The target is UDP-N-acetylglucosamine 2-epimerase from Gammaproteobacteria: MFNVGTIGNEHLHRTPMLSLEELQSSLQFALENPFFIVTYHPVTIADEPALQSFKNILNALEQFPNHQIILTYPNADDGGRSLIPILEAYANEQPTRVLAIKSLGQQRYLSAVKLAAAVIGNSSSGISEVPSLGVPTINIGQRQKGRLSAHSVLHTDTRTDDIVNAIEIALKGMDKKKFNNPYGEGSVSYKIISTIKTHKIFQTKKFHDL

The starting design is a 71-residue minibinder: MTPAERRERRYNLMIQRHNEGHAKFTELDVPNGQRRAFVQTLIARFDDGSLTDEAFDGLMAEARAAVEALQ

Modelled complex:
């Protein structure tokens, strides 16, 4: 009857969701295109080397250049410190496509998931929370091995080509018009674009001065 | 059933078949090239509307035969 995470997901009903405009303002980052949320945590399993696995994920994301990326930092306590230079270089090379952020917090995270094209990586949330928000998960590697998962979760290895194929499958489920506005056809996206053009606030120079 | 509902059913089937293949190919230690070819075939059959139970069973049989030939 109940699937994994049903009882543990009561907070999804209580967390007020941000609109796309509110999310962009809170992040200080324009989300003008479909986007992925990406989180990779190092694992201590010898057959999943963390640096190579993370590089493979980034290489896979490069096959989808029209998708923006919200890329969350691994915890330094979990051995993630070695990934940080690669993560930051990737985001710095593409500052309007890739947002690197240490923590979204619960409200921004759930709001972003609901608006995302897919959640990609090995987070526990990708198994337990994301399916309840109606968004596909690409679960990479063995960190979540053995957990019961919803039918919206694609399981894949850490090789770039396998990740690309899983993303391609996940994207087949989105009516291409659905990427435009989770609240209806196009109207929210048009309103946000118009607001950005009017204010000219998203000049790259201002974000780089931080 | 509407065309949108039929497409949604095919999409859910494609995910199910991908995960079934992933689990089985891991169990059988199928070479990576064959795993990738399998997924590309699933995608192609989804796109052209030809993804059926018989087509999947055929792909799985081919993968098993390839592993057995390597033994």
């Amino acid at each position: 009857m109940f699937n994994v995470g049903t009882i543990g997901n009561e907070h999804l009903h209580r967390t007020p969701m941000l609109s796309l405009e509110e999310l962009q303002s809170s992040l200080q980052f324009a989300l003008e295109n479909p986007f992925f949320i990406v989180t990779y945590h190092p694992v201590t399993i010898a057959d999943e080397p963390a640096l190579q696995s993370f590089k493979n994920i980034l290489n896979a994301l490069e096959q989808f250049p029209n998708h923006q990326i919200i890329l969350t930092y691994p915890n330094a306590d979990d051995g993630g410190r070695s990934l940080i230079p690669i993560l930051e270089a990737y985001a710095n090379e593409q500052p309007t496509r890739v947002l690197a952020i240490k923590s979204l917090g619960q409200q921004r995270y759930l709001s972003a998931v609901k608006l995302a094209a897919a959640v990609i990586g090995n987070s526990s949330s990708g198994i337990s929370e994301v399916p309840s928000l109606g968004v596909p998960t690409i679960n990479i590697g063995q960190r979540q091995k053995g957990r019961l998962s919803a039918h919206s979760v694609l399981h894949t290895d850490t090789r770039t080509d396998d990740i690309v194929n899983a993303i391609e499958i996940a994207l087949k489920g989105m009516d291409k018009k659905k990427f435009n506005n989770p609240y209806g056809e196009g109207s929210v996206s048009y309103k946000i674009i118009s607001t950005i053009k009017t204010h000219k606030i998203f000049q790259t120079k201002k974000f780089h001065d931080l | 059933m509407t065309p949108a509902e039929r497409r949604e059913r095919r999409y859910n089937l494609m995910i199910q078949r991908h995960n079934e293949g992933h689990a089985k190919f891991t169990e059988l230690d199928v070479p990576n090239g064959q795993r990738r070819a399998f997924v590309q075939t699933l995608i192609a059959r989804f796109d052209d509307g030809s993804l059926t139970d018989e087509a999947f069973d055929g792909l799985m049989a081919e993968a098993r035969a390839a592993v057995e030939a390597l033994q």

The site combines a target strand (V153 to H155), a loop carrying D157 and R159, and a helix running from about D161 to K172. Binder helix 1 lays Y11, M14, I15 and H18 across target L154, I169, A170 and K172, while its N19 hydrogen-bonds to the strand's backbone. Binder helix 2 adds nonpolar packing and salt bridges.

Every structure and outcome here is computed, so even the plausible ones are predictions rather than measurements. Each candidate is made from the best design so far, the incumbent, and compared with it.

## Candidate 1

Problem: Is the interaction with the target likely to be reinforced by A44S, in helix 2?

Solution: No, it is likely left as is. Neither alanine nor serine makes lasting contact with the target, and the starting design remains the incumbent.

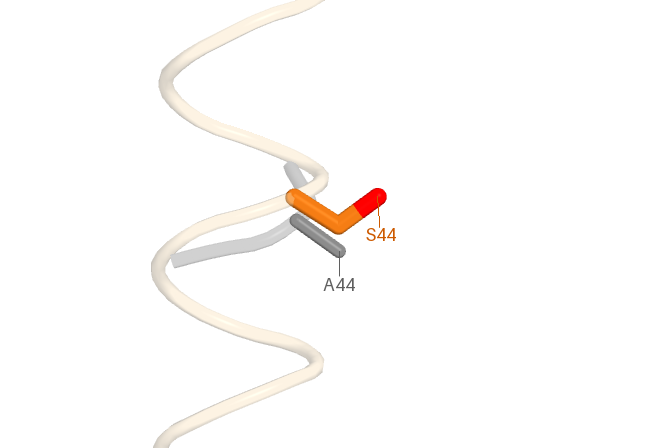
A44S is shown with the old side chain gray and the new one orange; target residues, blue in close-ups, are too distant to appear. Dashes in these pictures mark polar contacts in a single prediction; the text follows the consensus of the predictions, so the two can differ.

## Candidate 2

Problem: Will Q34E, in helix 2, let the binder engage the target more strongly?

Solution: Yes, stronger engagement is predicted. Neither residue contacts the target steadily. Elsewhere, binder H22 and V39 gain packing against target D157 and I169, while binder N32 and Q40 give up contacts, so the cause is unclear. Q34E is carried forward.

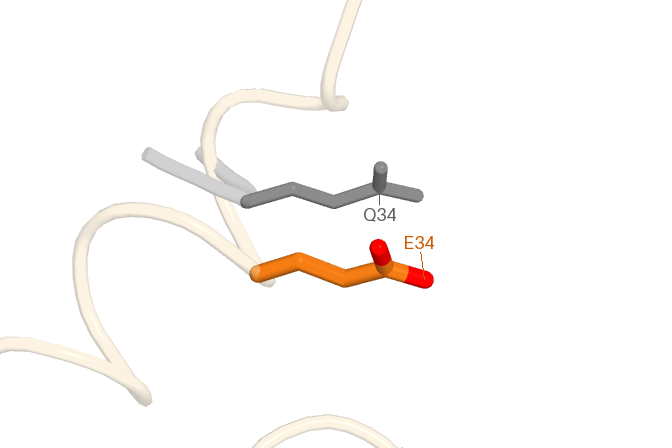
Q34E is shown with no target residue near enough to draw.

## Candidate 3

Problem: Is Y11W, in helix 1, an upgrade?

Solution: No, it is a predicted downgrade. Tyrosine rests against target A170, K172 and G173 and hydrogen-bonds to the A170 backbone. Tryptophan also reaches target P136 and F179, but its hydrogen bond goes to the I169 backbone and the binder shifts. The larger ring may fit only at the expense of the overall seating.

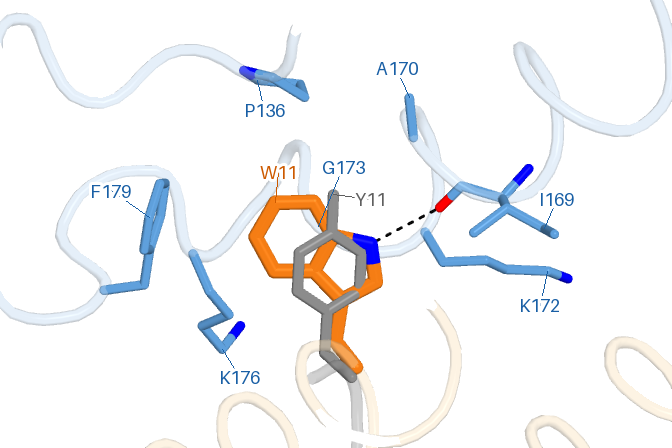
Y11W is shown among target P136, I169, A170, K172 and F179.

## Candidate 4

Problem: What consequence does R35E, in helix 2, have for binding?

Solution: Predicted binding becomes far weaker. Binder R35 sits near the like-charged target R159, so reversing its charge looks attractive, yet the candidate cannot be placed reliably on the target. Repulsion from target D157, the arginine's partner in the starting design, may contribute.

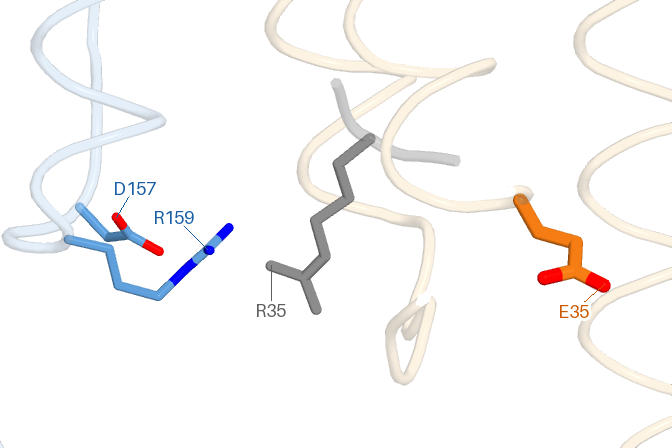
R35E is overlaid on the earlier pose beside target D157 and R159.

## Candidate 5

Problem: Does D47V, in helix 2, weaken or strengthen binding?

Solution: It weakens modelled binding. Aspartate forms a salt bridge with target K172, whereas valine makes no lasting contact. New contacts elsewhere apparently cannot repay the lost charge pair.

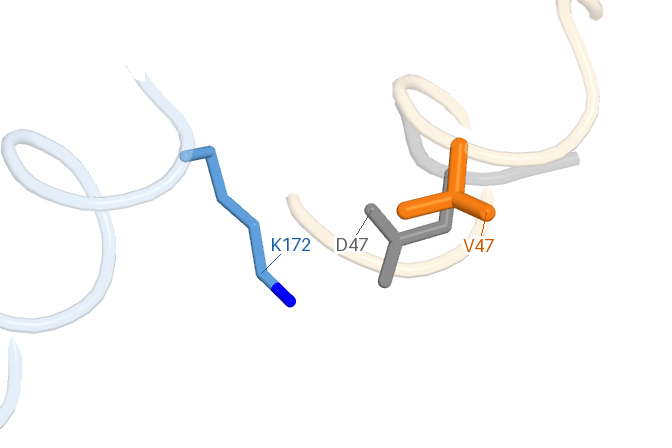
D47V is shown beside target K172.

## Candidate 6

Problem: Is Y11M likely to reinforce the interaction?

Solution: No, it likely undermines it. Methionine lies against target I169, A170 and G173, but loses tyrosine's packing with K172 and its backbone hydrogen bond. A flexible chain probably covers this surface less well than a flat ring.

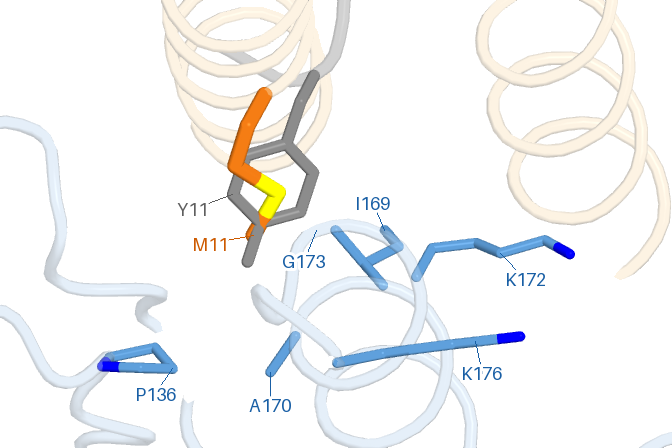
Y11M is shown with target I169, A170, K172 and G173.

## Candidate 7

Problem: Will M14W, in helix 1, let the binder engage the target more strongly?

Solution: No, it is expected to engage far less strongly. Both side chains touch target I169 and K172, but the binder moves when tryptophan is present, suggesting too little room for a bulky, rigid ring.

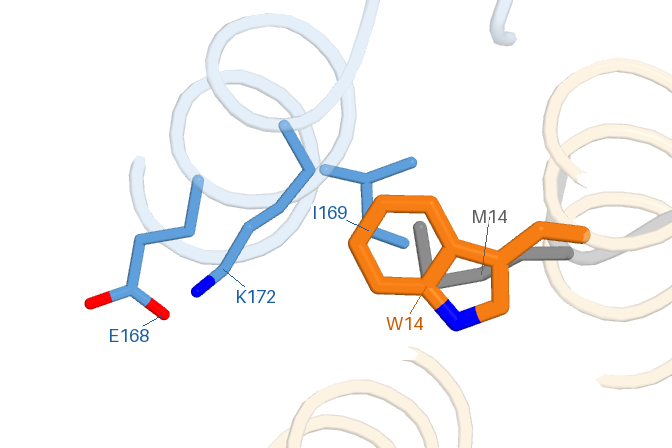
M14W is shown with target E168, I169 and K172.

## Candidate 8

Problem: Is R35Q an upgrade?

Solution: No, it is a computed downgrade. Glutamine replaces the like-charge encounter with a hydrogen bond to target R159, but the pose changes. That local gain seems not to replace what arginine offers.

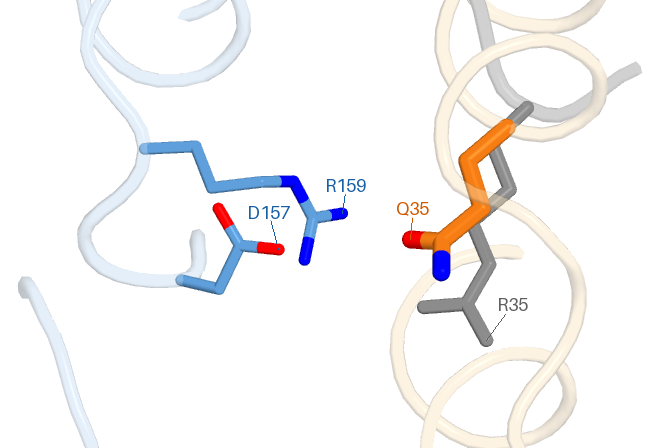
R35Q is shown near target D157 and R159, with the old binder overlaid on the new pose.

## Candidate 9

Problem: What does R35N do to binding?

Solution: Binding is predicted to become far weaker. Asparagine removes the positive charge near target R159, yet no dependable bound arrangement emerges. Since glutamine does less harm, side-chain reach may matter.

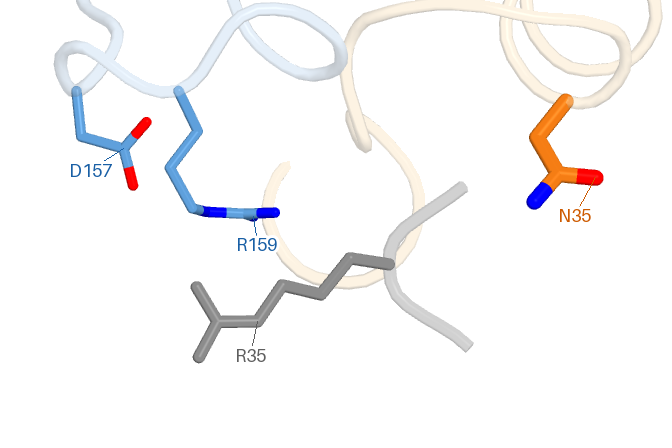
R35N is superimposed on the earlier pose near target D157 and R159.

## Candidate 10

Problem: Does H22M, in helix 1, weaken or strengthen binding?

Solution: It strengthens predicted binding. Histidine touches target H155, T156 and D157, while methionine meets D162 instead. Binder I15 gains packing with target S152, and binder N19 with target L154 and H155. The flexible side chain may let helix 1 settle against the strand. H22M joins Q34E in the incumbent.

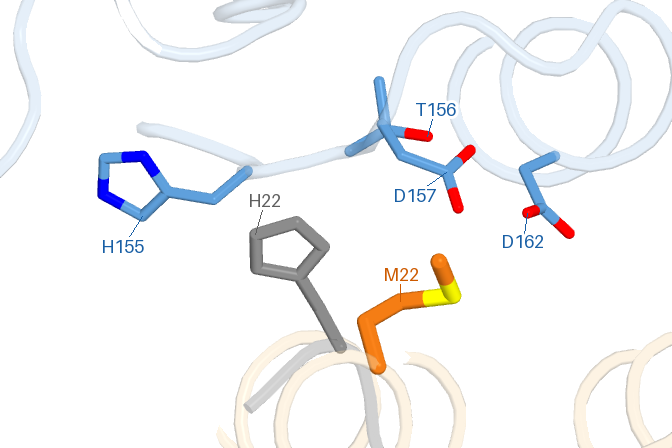
H22M is shown with target H155, T156, D157 and D162.

## Candidate 11

Problem: Is the interaction likely to be reinforced by I15E, in helix 1?

Solution: No, it is likely undermined. Isoleucine covers target S152 and L154, but glutamate keeps only L154, and binder Y11 loses its hold on target A170. A carboxylate probably suits the nonpolar leucine poorly.

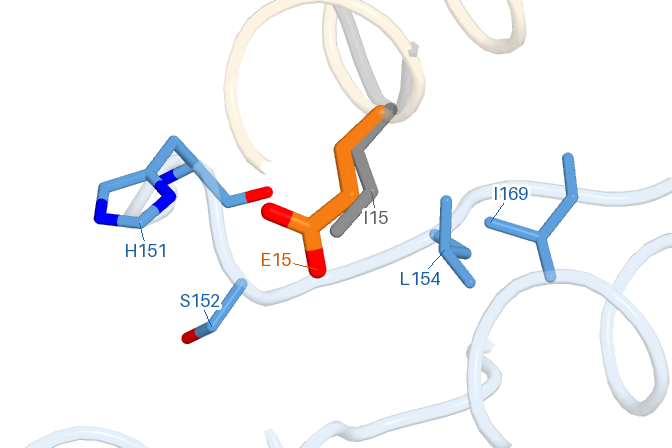
I15E is shown near target H151, S152, L154 and I169, with the old binder overlaid on the new pose.

## Candidate 12

Problem: Will D29I, in the loop after helix 1, make the binder engage more strongly?

Solution: No, far weaker engagement is predicted. D29 has no lasting target contact, and the candidate has no trustworthy placement, so contacts cannot explain this. Aspartate may support a turn that branched isoleucine disfavors.

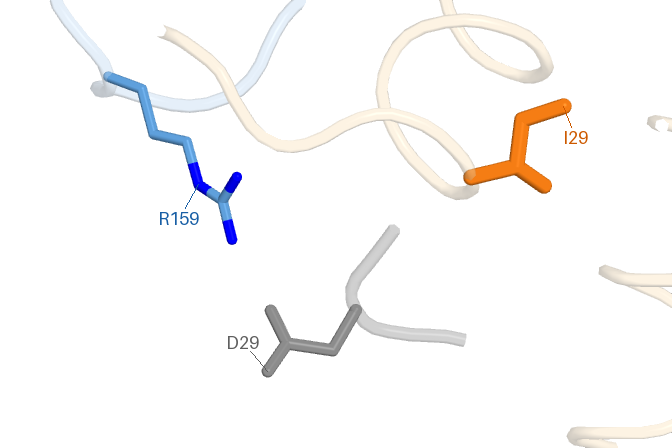
D29I is overlaid on the earlier pose near target R159.

## Candidate 13

Problem: Is R35L an upgrade?

Solution: No, it is a large predicted downgrade. In this incumbent, binder R35 forms salt bridges with target D157 and D162 despite the nearby R159. Leucine can form neither, which may be why no reliable complex is found.

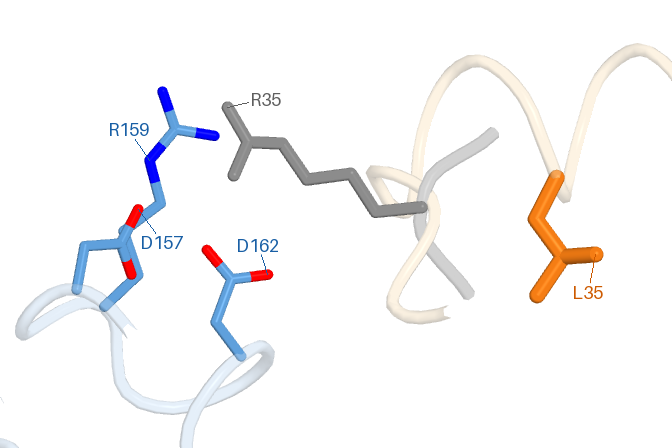
R35L is superimposed on the earlier pose with target D157, R159 and D162.

## Candidate 14

Problem: What consequence does G49P, in the loop after helix 2, have for binding?

Solution: Computed binding becomes stronger. Neither residue contacts the target steadily, though binder T26 gains a hydrogen bond to target D157. Proline restricts the backbone and may help indirectly by stiffening the loop. G49P is carried forward.

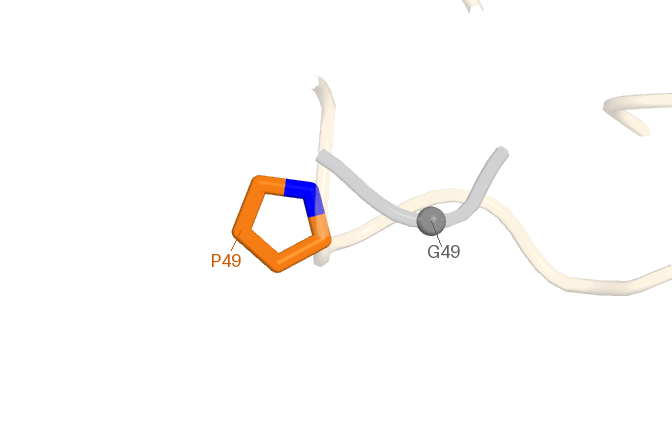
G49P is shown with the old binder overlaid on the new pose and no target residue in range.

## Candidate 15

Problem: Does N32S, in helix 2, weaken or strengthen binding?

Solution: Neither; predicted binding is steady. Asparagine hydrogen-bonds to target R159 and D161, which the shorter serine only grazes. Those bonds may offer little over bonds to water. The incumbent keeps N32.

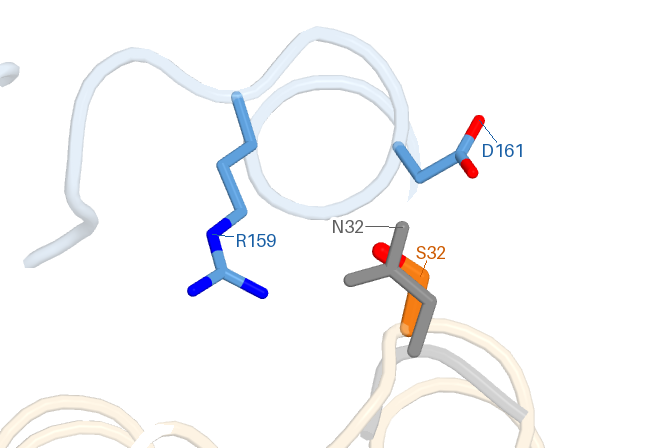
N32S is shown beside target R159 and D161.

## Candidate 16

Problem: Is Y11F likely to reinforce the interaction?

Solution: No, it likely leaves it as is. Phenylalanine loses the hydrogen bond to target A170 but keeps tyrosine's packing and adds target P136 and I169. Taken with Y11W and Y11M, this suggests that a ring of this size matters more than the hydroxyl. The incumbent keeps Y11.

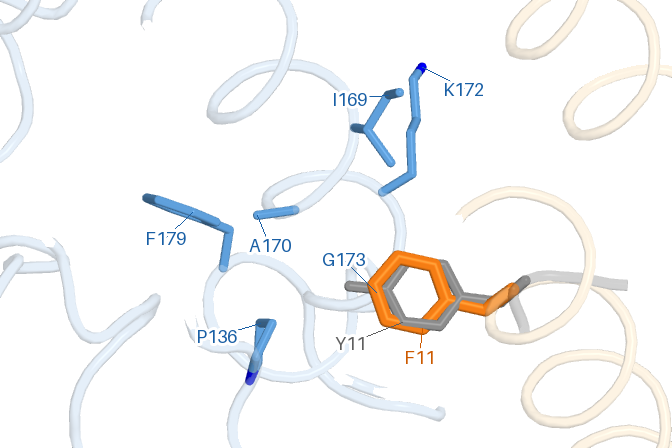
Y11F is shown among target P136, I169, A170, K172 and G173.

## What the target wants

The best design carries Q34E, H22M and G49P and is predicted to bind far better than the start: MTPAERRERRYNLMIQRHNEGMAKFTELDVPNGERRAFVQTLIARFDDPSLTDEAFDGLMAEARAAVEALQ

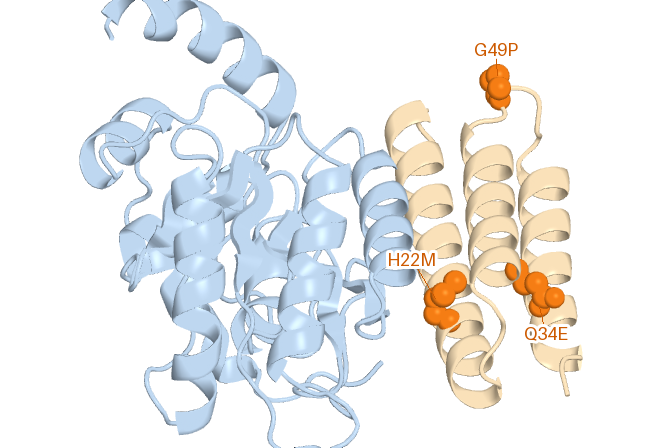
The final complex shows the target in pale blue, the binder in pale orange and the mutated side chains as orange spheres.

The predictions favor closely fitted packing over target L154, I169 and K172. On the binder, that means a single aromatic ring at 11, a slender hydrophobe at 14 and a nonpolar side chain at 15, with methionine preferred to histidine at 22. Binder H18, V39, I43 and F46 extend the packing, and R7 and N19 hydrogen-bond to the target backbone, though none of these is tested by mutation.

Around that core, they favor binder R35 facing target D157 and D162, and binder D47 paired with target K172. Binder positions 32 and 44 tolerate serine. Away from direct contact, they favor glutamate at 34, proline at 49 and keeping aspartate at 29.

They disfavor tryptophan at binder position 11 or 14, methionine at 11, glutamate at 15, branched hydrophobes at 29 or 47, and every replacement tried for R35.